# Designing a minibinder for a bacterial nucleotidyltransferase domain protein

The target is a bacterial nucleotidyltransferase domain protein: MSRTALELTTEEWRAYRPIQKPSEPQAEERFGQAWEIACRAARLLRERFGATRVVIFGSLAHRTRFHPWSDIDLAAWGIPAAQFYRAVAAVTGLTPDFEVSLVDPEGCRPAVQESIEREGVDL

The starting binder: MSPSERMLELIAKRLGLEDEELDILRENMKSFEDKEAIELAAKLILALDEAGDEEKLDGVIDLMYAALNSGNPLRIFFAIRFVVKIANQ

A model of the two together, with the target as the first chain:
Amino acid sequence: MSRTALELTTEEWRAYRPIQKPSEPQAEERFGQAWEIACRAARLLRERFGATRVVIFGSLAHRTRFHPWSDIDLAAWGIPAAQFYRAVAAVTGLTPDFEVSLVDPEGCRPAVQESIEREGVDL
Amino acid sequence: MSPSERMLELIAKRLGLEDEELDILRENMKSFEDKEAIELAAKLILALDEAGDEEKLDGVIDLMYAALNSGNPLRIFFAIRFVVKIANQ
């Protein structure tokens, strides 16, 4: 991922980041920071959007799969359908340091549902 | 009028922004290096508006406003990626 934003294709947008100078110790710090952000997102989802259960999954659920540019992947239950996209926007906007994703576990693809069930960590 | 300017007008209308607030968004949008990415997001937001998808539109408007108002290029980039993800659902 050494390309600049001007060289990225649409498919490469997911990996785009401004130039940063992380070191190997920063990878471990980023894991802890990602976990703290996930906890903040869970509180926000419960307090503002009525979430009854929040689960972290994907690479953050398994330390060995986490990379410095890994997304924070969340699933939440209990959010009214009319509020769901506002909830996604709210957690996405929590920080410029990580991309936070939120899925509806009752409306996502079966492979994603299985990942949440198999490896999800309740927050 | 470009898709980007139309997007700004849509944001201003839905959130009730005054001219000074809209000017901030415009300046920050012009400072974002990837003009094509902003244009793409604008077209997708306008398409959501035309389709009447109010729930998706509420989310993308909220996030795009916050990102543009902040002037932070990472926040703008994340907002663009969010718009693209939503449009593909």
């Amino acid at each position: 991922m050494s390309r600049t934003a001007l060289e990225l294709t649409t498919e490469e947008w997911r990996a785009y980041r401004p130039i940063q100078k992380p070191s190997e110790p920063q990878a471990e710090e980023r894991f802890g920071q990602a976990w703290e952000i996930a906890c903040r997102a869970a509180r926000l989802l419960r307090e503002r959007f009525g979430a009854t259960r929040v689960v972290i999954f994907g690479s953050l659920a398994h330390r060995t799969r986490f990379h410095p540019w890994s997304d924070i992947d969340l699933a939440a239950w209990g959010i009214p359908a009319a509020q769901f996209y506002r909830a996604v926007a709210a957690v996405t906007g929590l920080t410029p340091d990580f991309e936070v994703s939120l899925v509806d576990p009752e409306g996502c693809r079966p492979a994603v549902q299985e990942s949440i069930e198999r490896e999800g960590v309740d927050l | 009028m470009s898709p980007s300017e139309r997007m700004l007008e849509l944001i201003a209308k839905r959130l009730g922004l005054e001219d000074e607030e809209l000017d901030i968004l415009r300046e920050n949008m012009k400072s974002f290096e990837d003009k094509e990415a902003i244009e793409l997001a604008a077209k997708l937001i306008l398409a959501l508006d035309e389709a009447g998808d109010e729930e998706k539109l509420d989310g993308v408007i909220d996030l795009m406003y916050a990102a543009l108002n902040s002037g932070n290029p990472l926040r703008i980039f994340f907002a663009i990626r969010f718009v693209v993800k939503i449009a593909n659902q």

Every structure and binding outcome here comes from computational prediction rather than measurement.

## Helices 4 and 5 and the loop before helix 3

What verdict would you give the binder mutations A66→K + F78→R?

Prediction: strongly unfavourable. In the parent, meaning the best design so far, F78 lies against target P96, F98 and E99, while A66 has no lasting target contact. The variant cannot be placed reliably on the target. Trading an aromatic ring for a charge may spoil the packing, but either mutation could be responsible.

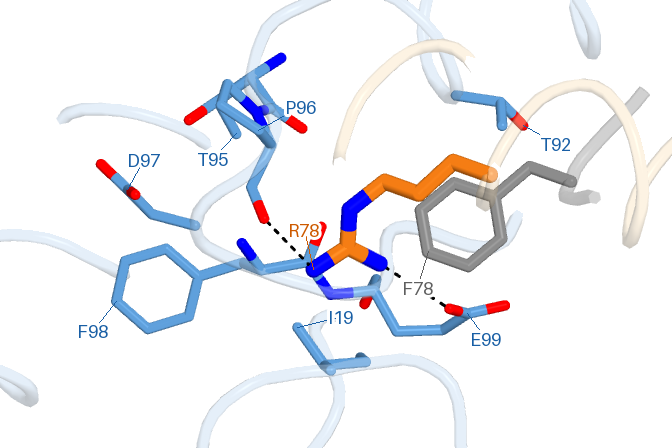
F78→R near target P96, F98 and E99, with the old side chain gray, the new one orange and target residues blue. The close-ups each come from a single predicted structure, whose polar contacts are dashed; the text follows the consensus of the predictions, so the two can differ.

Could you say whether G59→I + R81→G favours binding?

Prediction: no, it is very unfavourable. The parent's R81 rests against target W13 and forms a salt bridge with target E99, while G59 grazes target Y85, R86 and A89. No convincing complex emerges after the change. Glycine removes the charge and isoleucine may crowd the interface, effects this trial cannot separate.

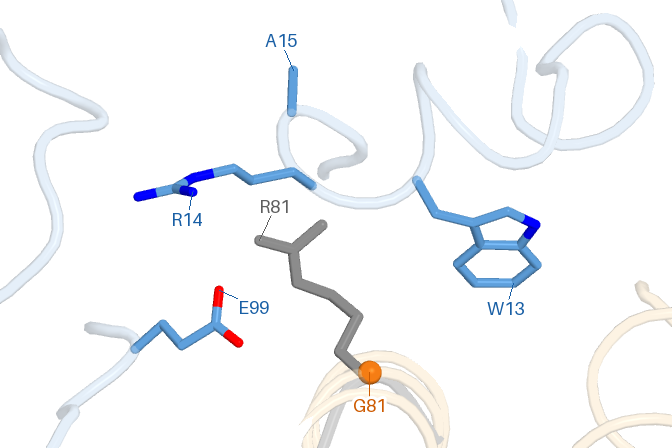
R81→G, overlaid on the parent's pose, near target W13 and E99.

Is D34→G an improvement over the parent?

Prediction: yes, an improvement, and it is carried forward. The loop residue D34 only brushes target A5, and glycine makes no persistent contact. Elsewhere, binder E36 gains a hydrogen bond to target Y16, binder A37 settles against the same residue, and binder P73 meets target P18. A more flexible loop may let the binder seat itself better.

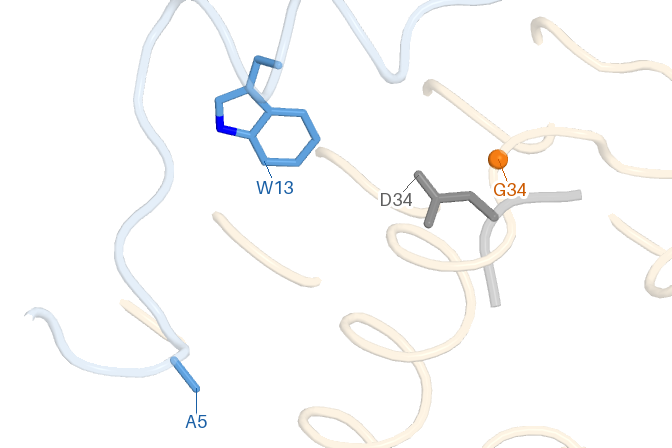
D34→G with target A5 and W13.

How would you judge K56→D + A87→G on this new parent?

Prediction: binding falls sharply. Binder K56 lies along target Y85, and binder A87 lightly touches target L6. The variant has no dependable placement. Aspartate lacks lysine's long hydrocarbon stem for covering a ring, and glycine may loosen helix 5, so both are suspects.

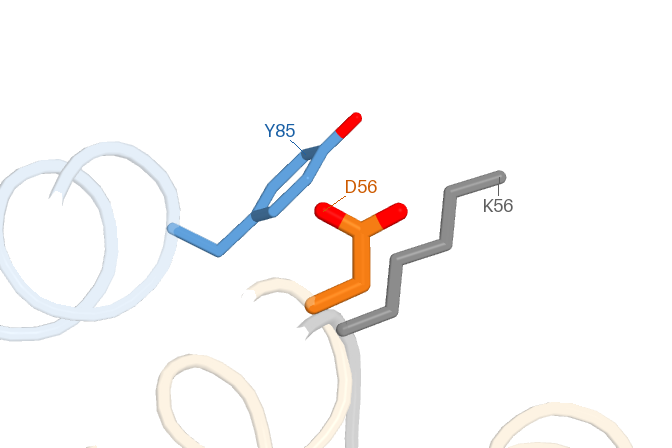
K56→D, overlaid on the parent's pose, beside target Y85.

Would you call D58→Y + F77→V a favourable change?

Prediction: no, it is far worse. Binder D58 forms a salt bridge with target R86, and binder F77 contacts target W13, Y16, R17 and P18. The mutations remove a complementary charge and a broad ring together, and either loss could explain why no clear binding arrangement remains.

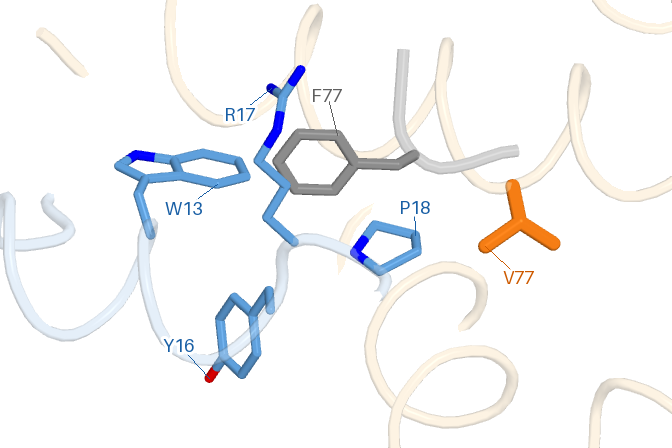
F77→V, overlaid on the parent's pose, with target W13, Y16, R17 and P18.

Does V83→T improve on the parent?

Prediction: no, it is a step backward. Neither side chain holds a target contact, yet binder I80 and V84 both lose touch with target W13. A polar hydroxyl may disturb how helix 5 sits within the binder.

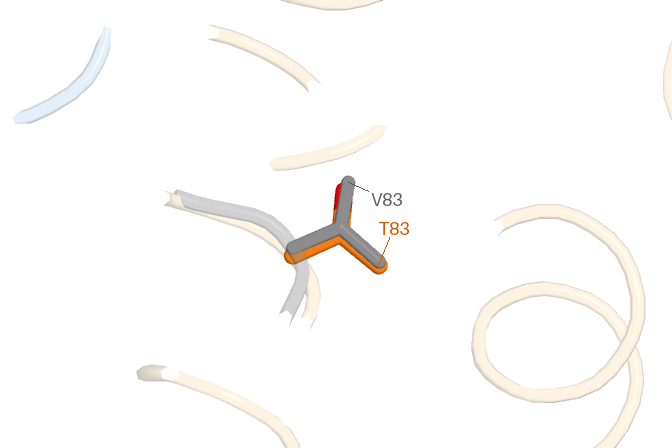
V83→T, with no target residue close enough to be drawn.

## The edges of the interface

What is your verdict on L15→R + L74→R?

Prediction: favourable; binding goes up, and both mutations are kept. Binder L74 touches only target P18. Arginine also reaches target Q20 and P96 and hydrogen-bonds to the backbone of P96 and D97, despite approaching the like charge of target R17. These bonds plausibly help, although binder position 15, with no steady contact before or after, could contribute indirectly.

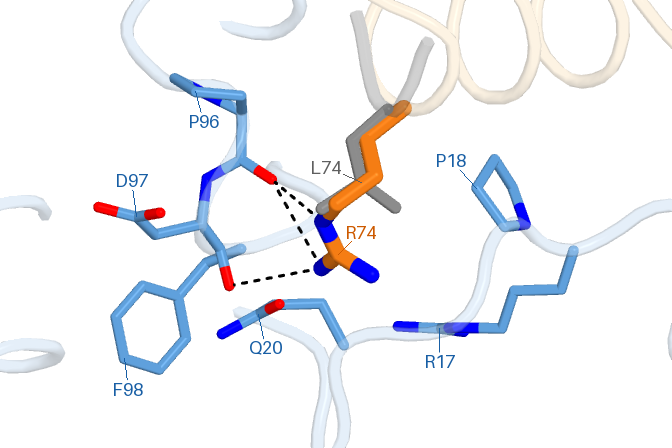
L74→R among target R17, P18, Q20, P96 and D97.

Is E55→P favourable for binding?

Prediction: yes, favourable, and it joins the parent. Binder E55 rests on target A82, whereas proline only skims target A82 and Y85. Binder P73 leaves target P18, and binder R74 no longer sits close to target R17. Reduced repulsion or a stiffer start to helix 4 might help, but the contacts give no firm explanation.

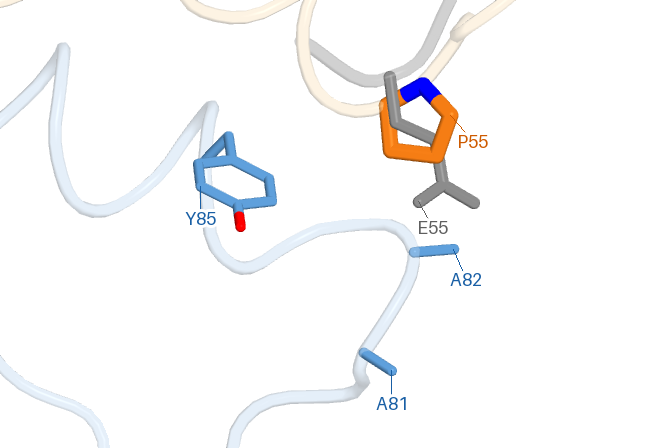
E55→P near target A81, A82 and Y85.

Is the D23→E + F32→Y variant better than the parent?

Prediction: yes, better, so both mutations carry forward. Binder position 23 has no stable target contact in either form. Position 32 gives up its contact with target Y16, while binder E36 and A37 take hold of that residue again. The loop may rearrange, but neither mutation can be credited alone.

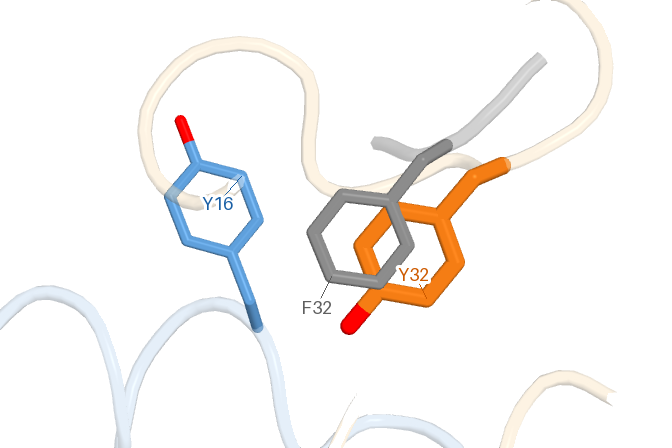
F32→Y with target Y16.

## Along helices 4 and 5

What verdict does A66→P deserve?

Prediction: very unfavourable. Binder A66 makes no regular contact with the target, yet with proline the complex becomes uncertain. Proline lacks the backbone hydrogen-bond donor that a helix needs beyond its first turn, so it probably distorts helix 4 here.

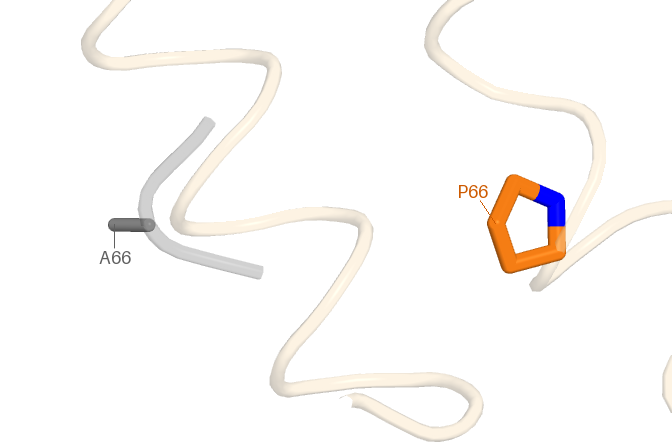
A66→P, overlaid on the parent's pose, with no target residue near enough to be drawn.

Could F77→R be a favourable change?

Prediction: no, binding drops steeply. The parent's F77 lies against target W13 and R17, while arginine merely grazes target Y16 and P18. Binder E36 also lets go of target Y16, and binder R75 of target T95. A positive charge may be poorly suited to this aromatic patch beside a target arginine.

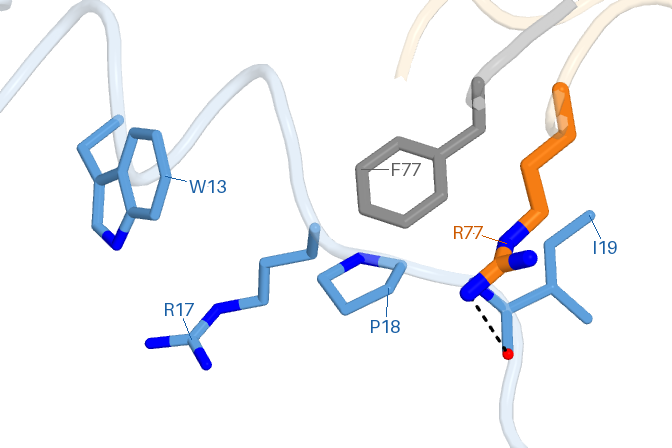
F77→R near target W13, R17 and P18.

Does E18→S + R81→K improve on the parent?

Prediction: no, it is worse. Binder position 18 has no steady target contact either way. K81 preserves the contact with target W13 and the salt bridge to target E99, but its charge sits near target R17, and binder K85 loses its own bridge to E99. Lysine may position the charge less well, though this trial does not isolate it.

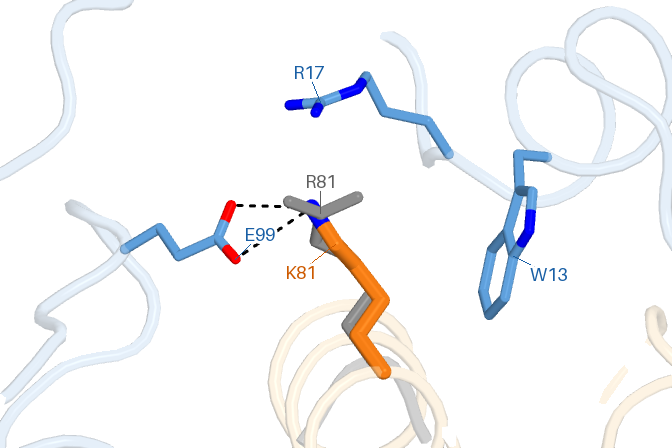
R81→K with target W13, R17 and E99.

How would you rate R81→N alone?

Prediction: unfavourable; binding goes down. Asparagine hydrogen-bonds to target E99 but gives up the salt bridge and the contact with target W13. Binder E36 also parts from target Y16. Arginine seems to suit this site by supplying both a charge and a long surface for the tryptophan ring.

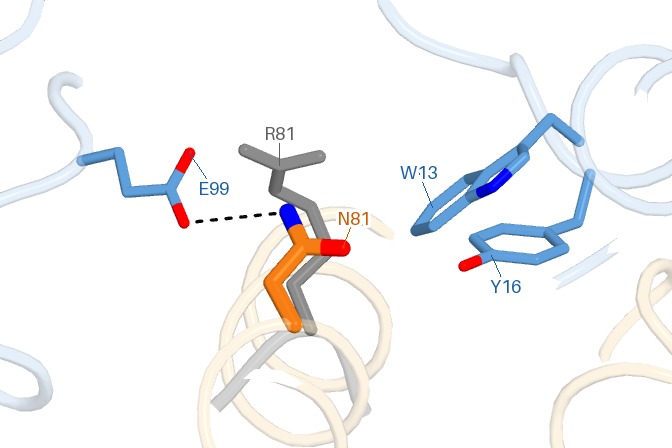
R81→N with target W13, Y16 and E99.

Would you expect R75→I to favour binding?

Prediction: no, it is strongly unfavourable. Isoleucine still touches target T95 and P96 but cannot make arginine's hydrogen bond to the backbone of target G93. The binder shifts, losing links from its E36, F77 and K85 to target Y16, W13 and E99, respectively. That backbone bond likely helps fix its orientation.

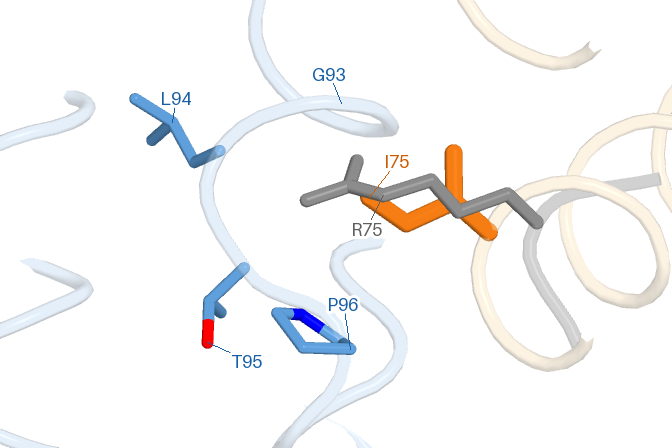
R75→I beside target G93, T95 and P96.

Is E36→D + R74→Q an advance on the parent?

Prediction: no, it is on par, and the parent stays. Aspartate keeps touching target Y16, losing the hydrogen bond but also the close approach to negatively charged target E12. Glutamine lies against target P18 and P96 without arginine's backbone bond. Gains and losses may cancel, or these bonds may matter little.

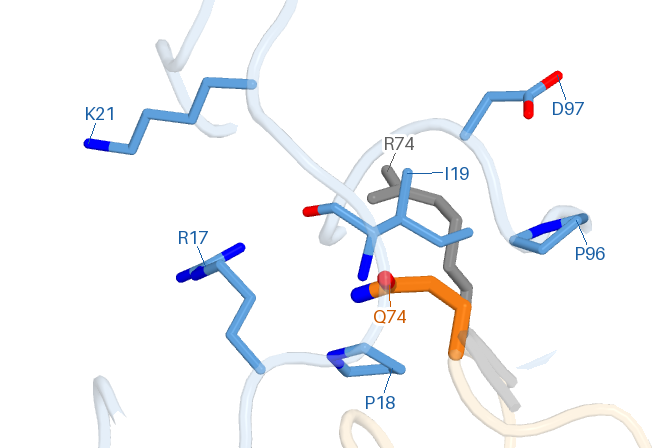
R74→Q near target P18, P96 and D97.

What verdict would you give E18→S + F77→Y?

Prediction: neutral; binding is flat, and neither mutation is kept. Binder position 18 again has no steady contact. Tyrosine loses phenylalanine's hold on target W13 and R17, binder R81 leaves W13, and binder E36 loses its bond to target Y16. The contacts do not explain this tolerance, though an uncharged ring at position 77 may matter more than its exact partners.

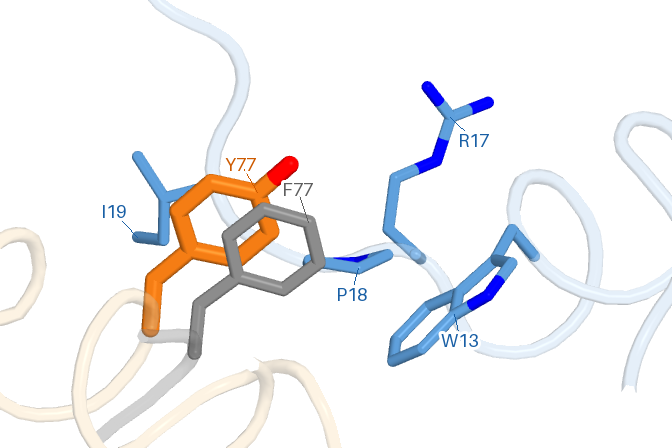
F77→Y near target W13, R17 and P18.

## Around target T92 and Y16

Could you say whether L63→Y is favourable?

Prediction: no, it is much worse. Binder L63 fits against target A89 and T92. Tyrosine keeps both, reaches target G93 and hydrogen-bonds to the backbone of T92. However, binder E36 no longer rests on target Y16, and binder K85 loses its bridge to target E99. The larger ring may gain local contacts at the expense of the overall fit.

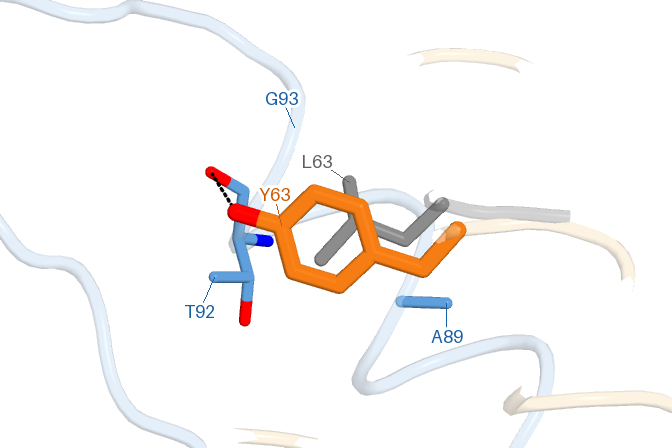
L63→Y beside target A89, T92 and G93.

Is L63→P an improvement over the parent?

Prediction: no, it is a large step backward. Where leucine meets target A89 and T92, the proline variant finds no reliable position on the target. It probably both disrupts helix 4 and removes a well-fitted hydrophobic surface.

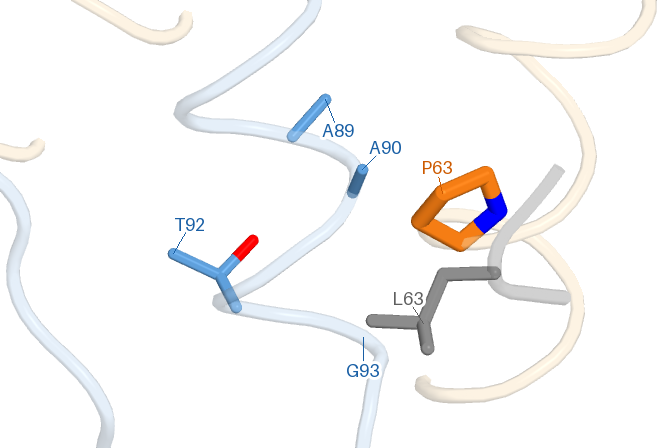
L63→P with target A89, A90, T92 and G93.

How would you judge E33→L?

Prediction: neutral, so the parent stands. Neither residue at this loop position engages the target consistently. Binder E36 loses its hydrogen bond and packing with target Y16 at no apparent cost, which suggests that those contacts alone do not explain the earlier gains or losses.

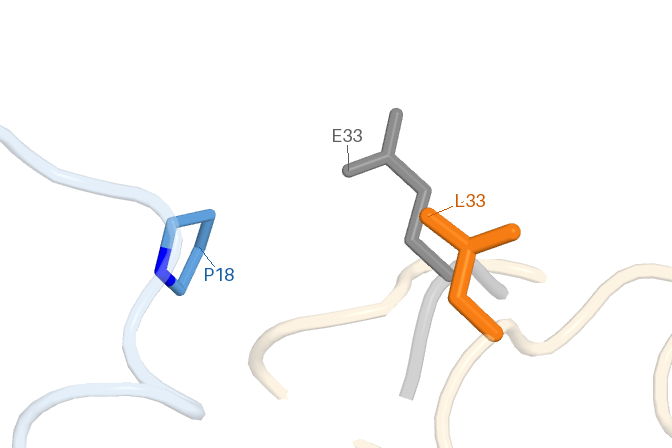
E33→L with target P18.

## The whole interface

The best design carries L15→R + D23→E + F32→Y + D34→G + E55→P + L74→R. It is predicted to bind far better than the starting binder, with a confidently modelled interface.

Its sequence: MSPSERMLELIAKRRGLEDEELEILRENMKSYEGKEAIELAAKLILALDEAGDEPKLDGVIDLMYAALNSGNPRRIFFAIRFVVKIANQ

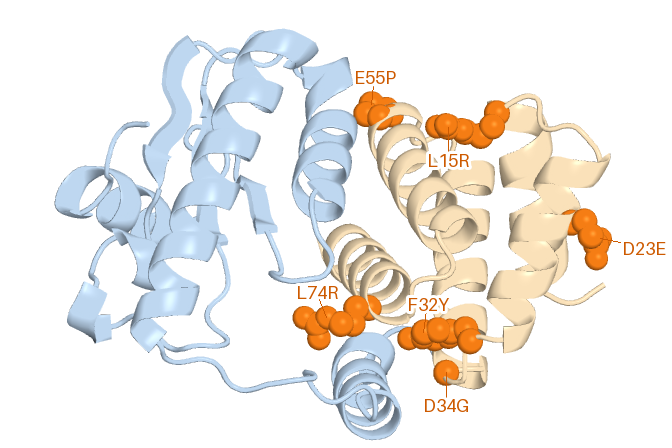
The final complex, with the target pale blue, the binder pale orange and side chains that differ from the start as orange spheres.

What does this target want from a binder? The predictions favour a hydrophobic face on helices 4 and 5, with a leucine-sized side chain at binder position 63 against target A89 and T92, and phenylalanine or tyrosine at binder position 77. Binder F78 covers target P96 and F98, although it is only ever mutated in a pair. Binder F82 meets target V88 and A89, and binder I86 and Q89 meet target Y85, but these go untested.

Around that face, the predictions favour arginine at binder position 75 for the backbone of target G93, and at position 81 for target W13 and E99. The final model also pairs binder K85 with target E99, binder K56 with target Y85, and the binder's acidic D58 and D62 with target R86. Long polar side chains appear to suit binder position 74, as do glycine at 34 and proline at 55.

The predicted gains come from the edges and loops, with the central contacts left intact. The predictions argue against proline at binder positions 63 and 66, a bulky ring at 63, a positive charge at 77, a polar group at 83, and shorter replacements for the arginines at 75 and 81.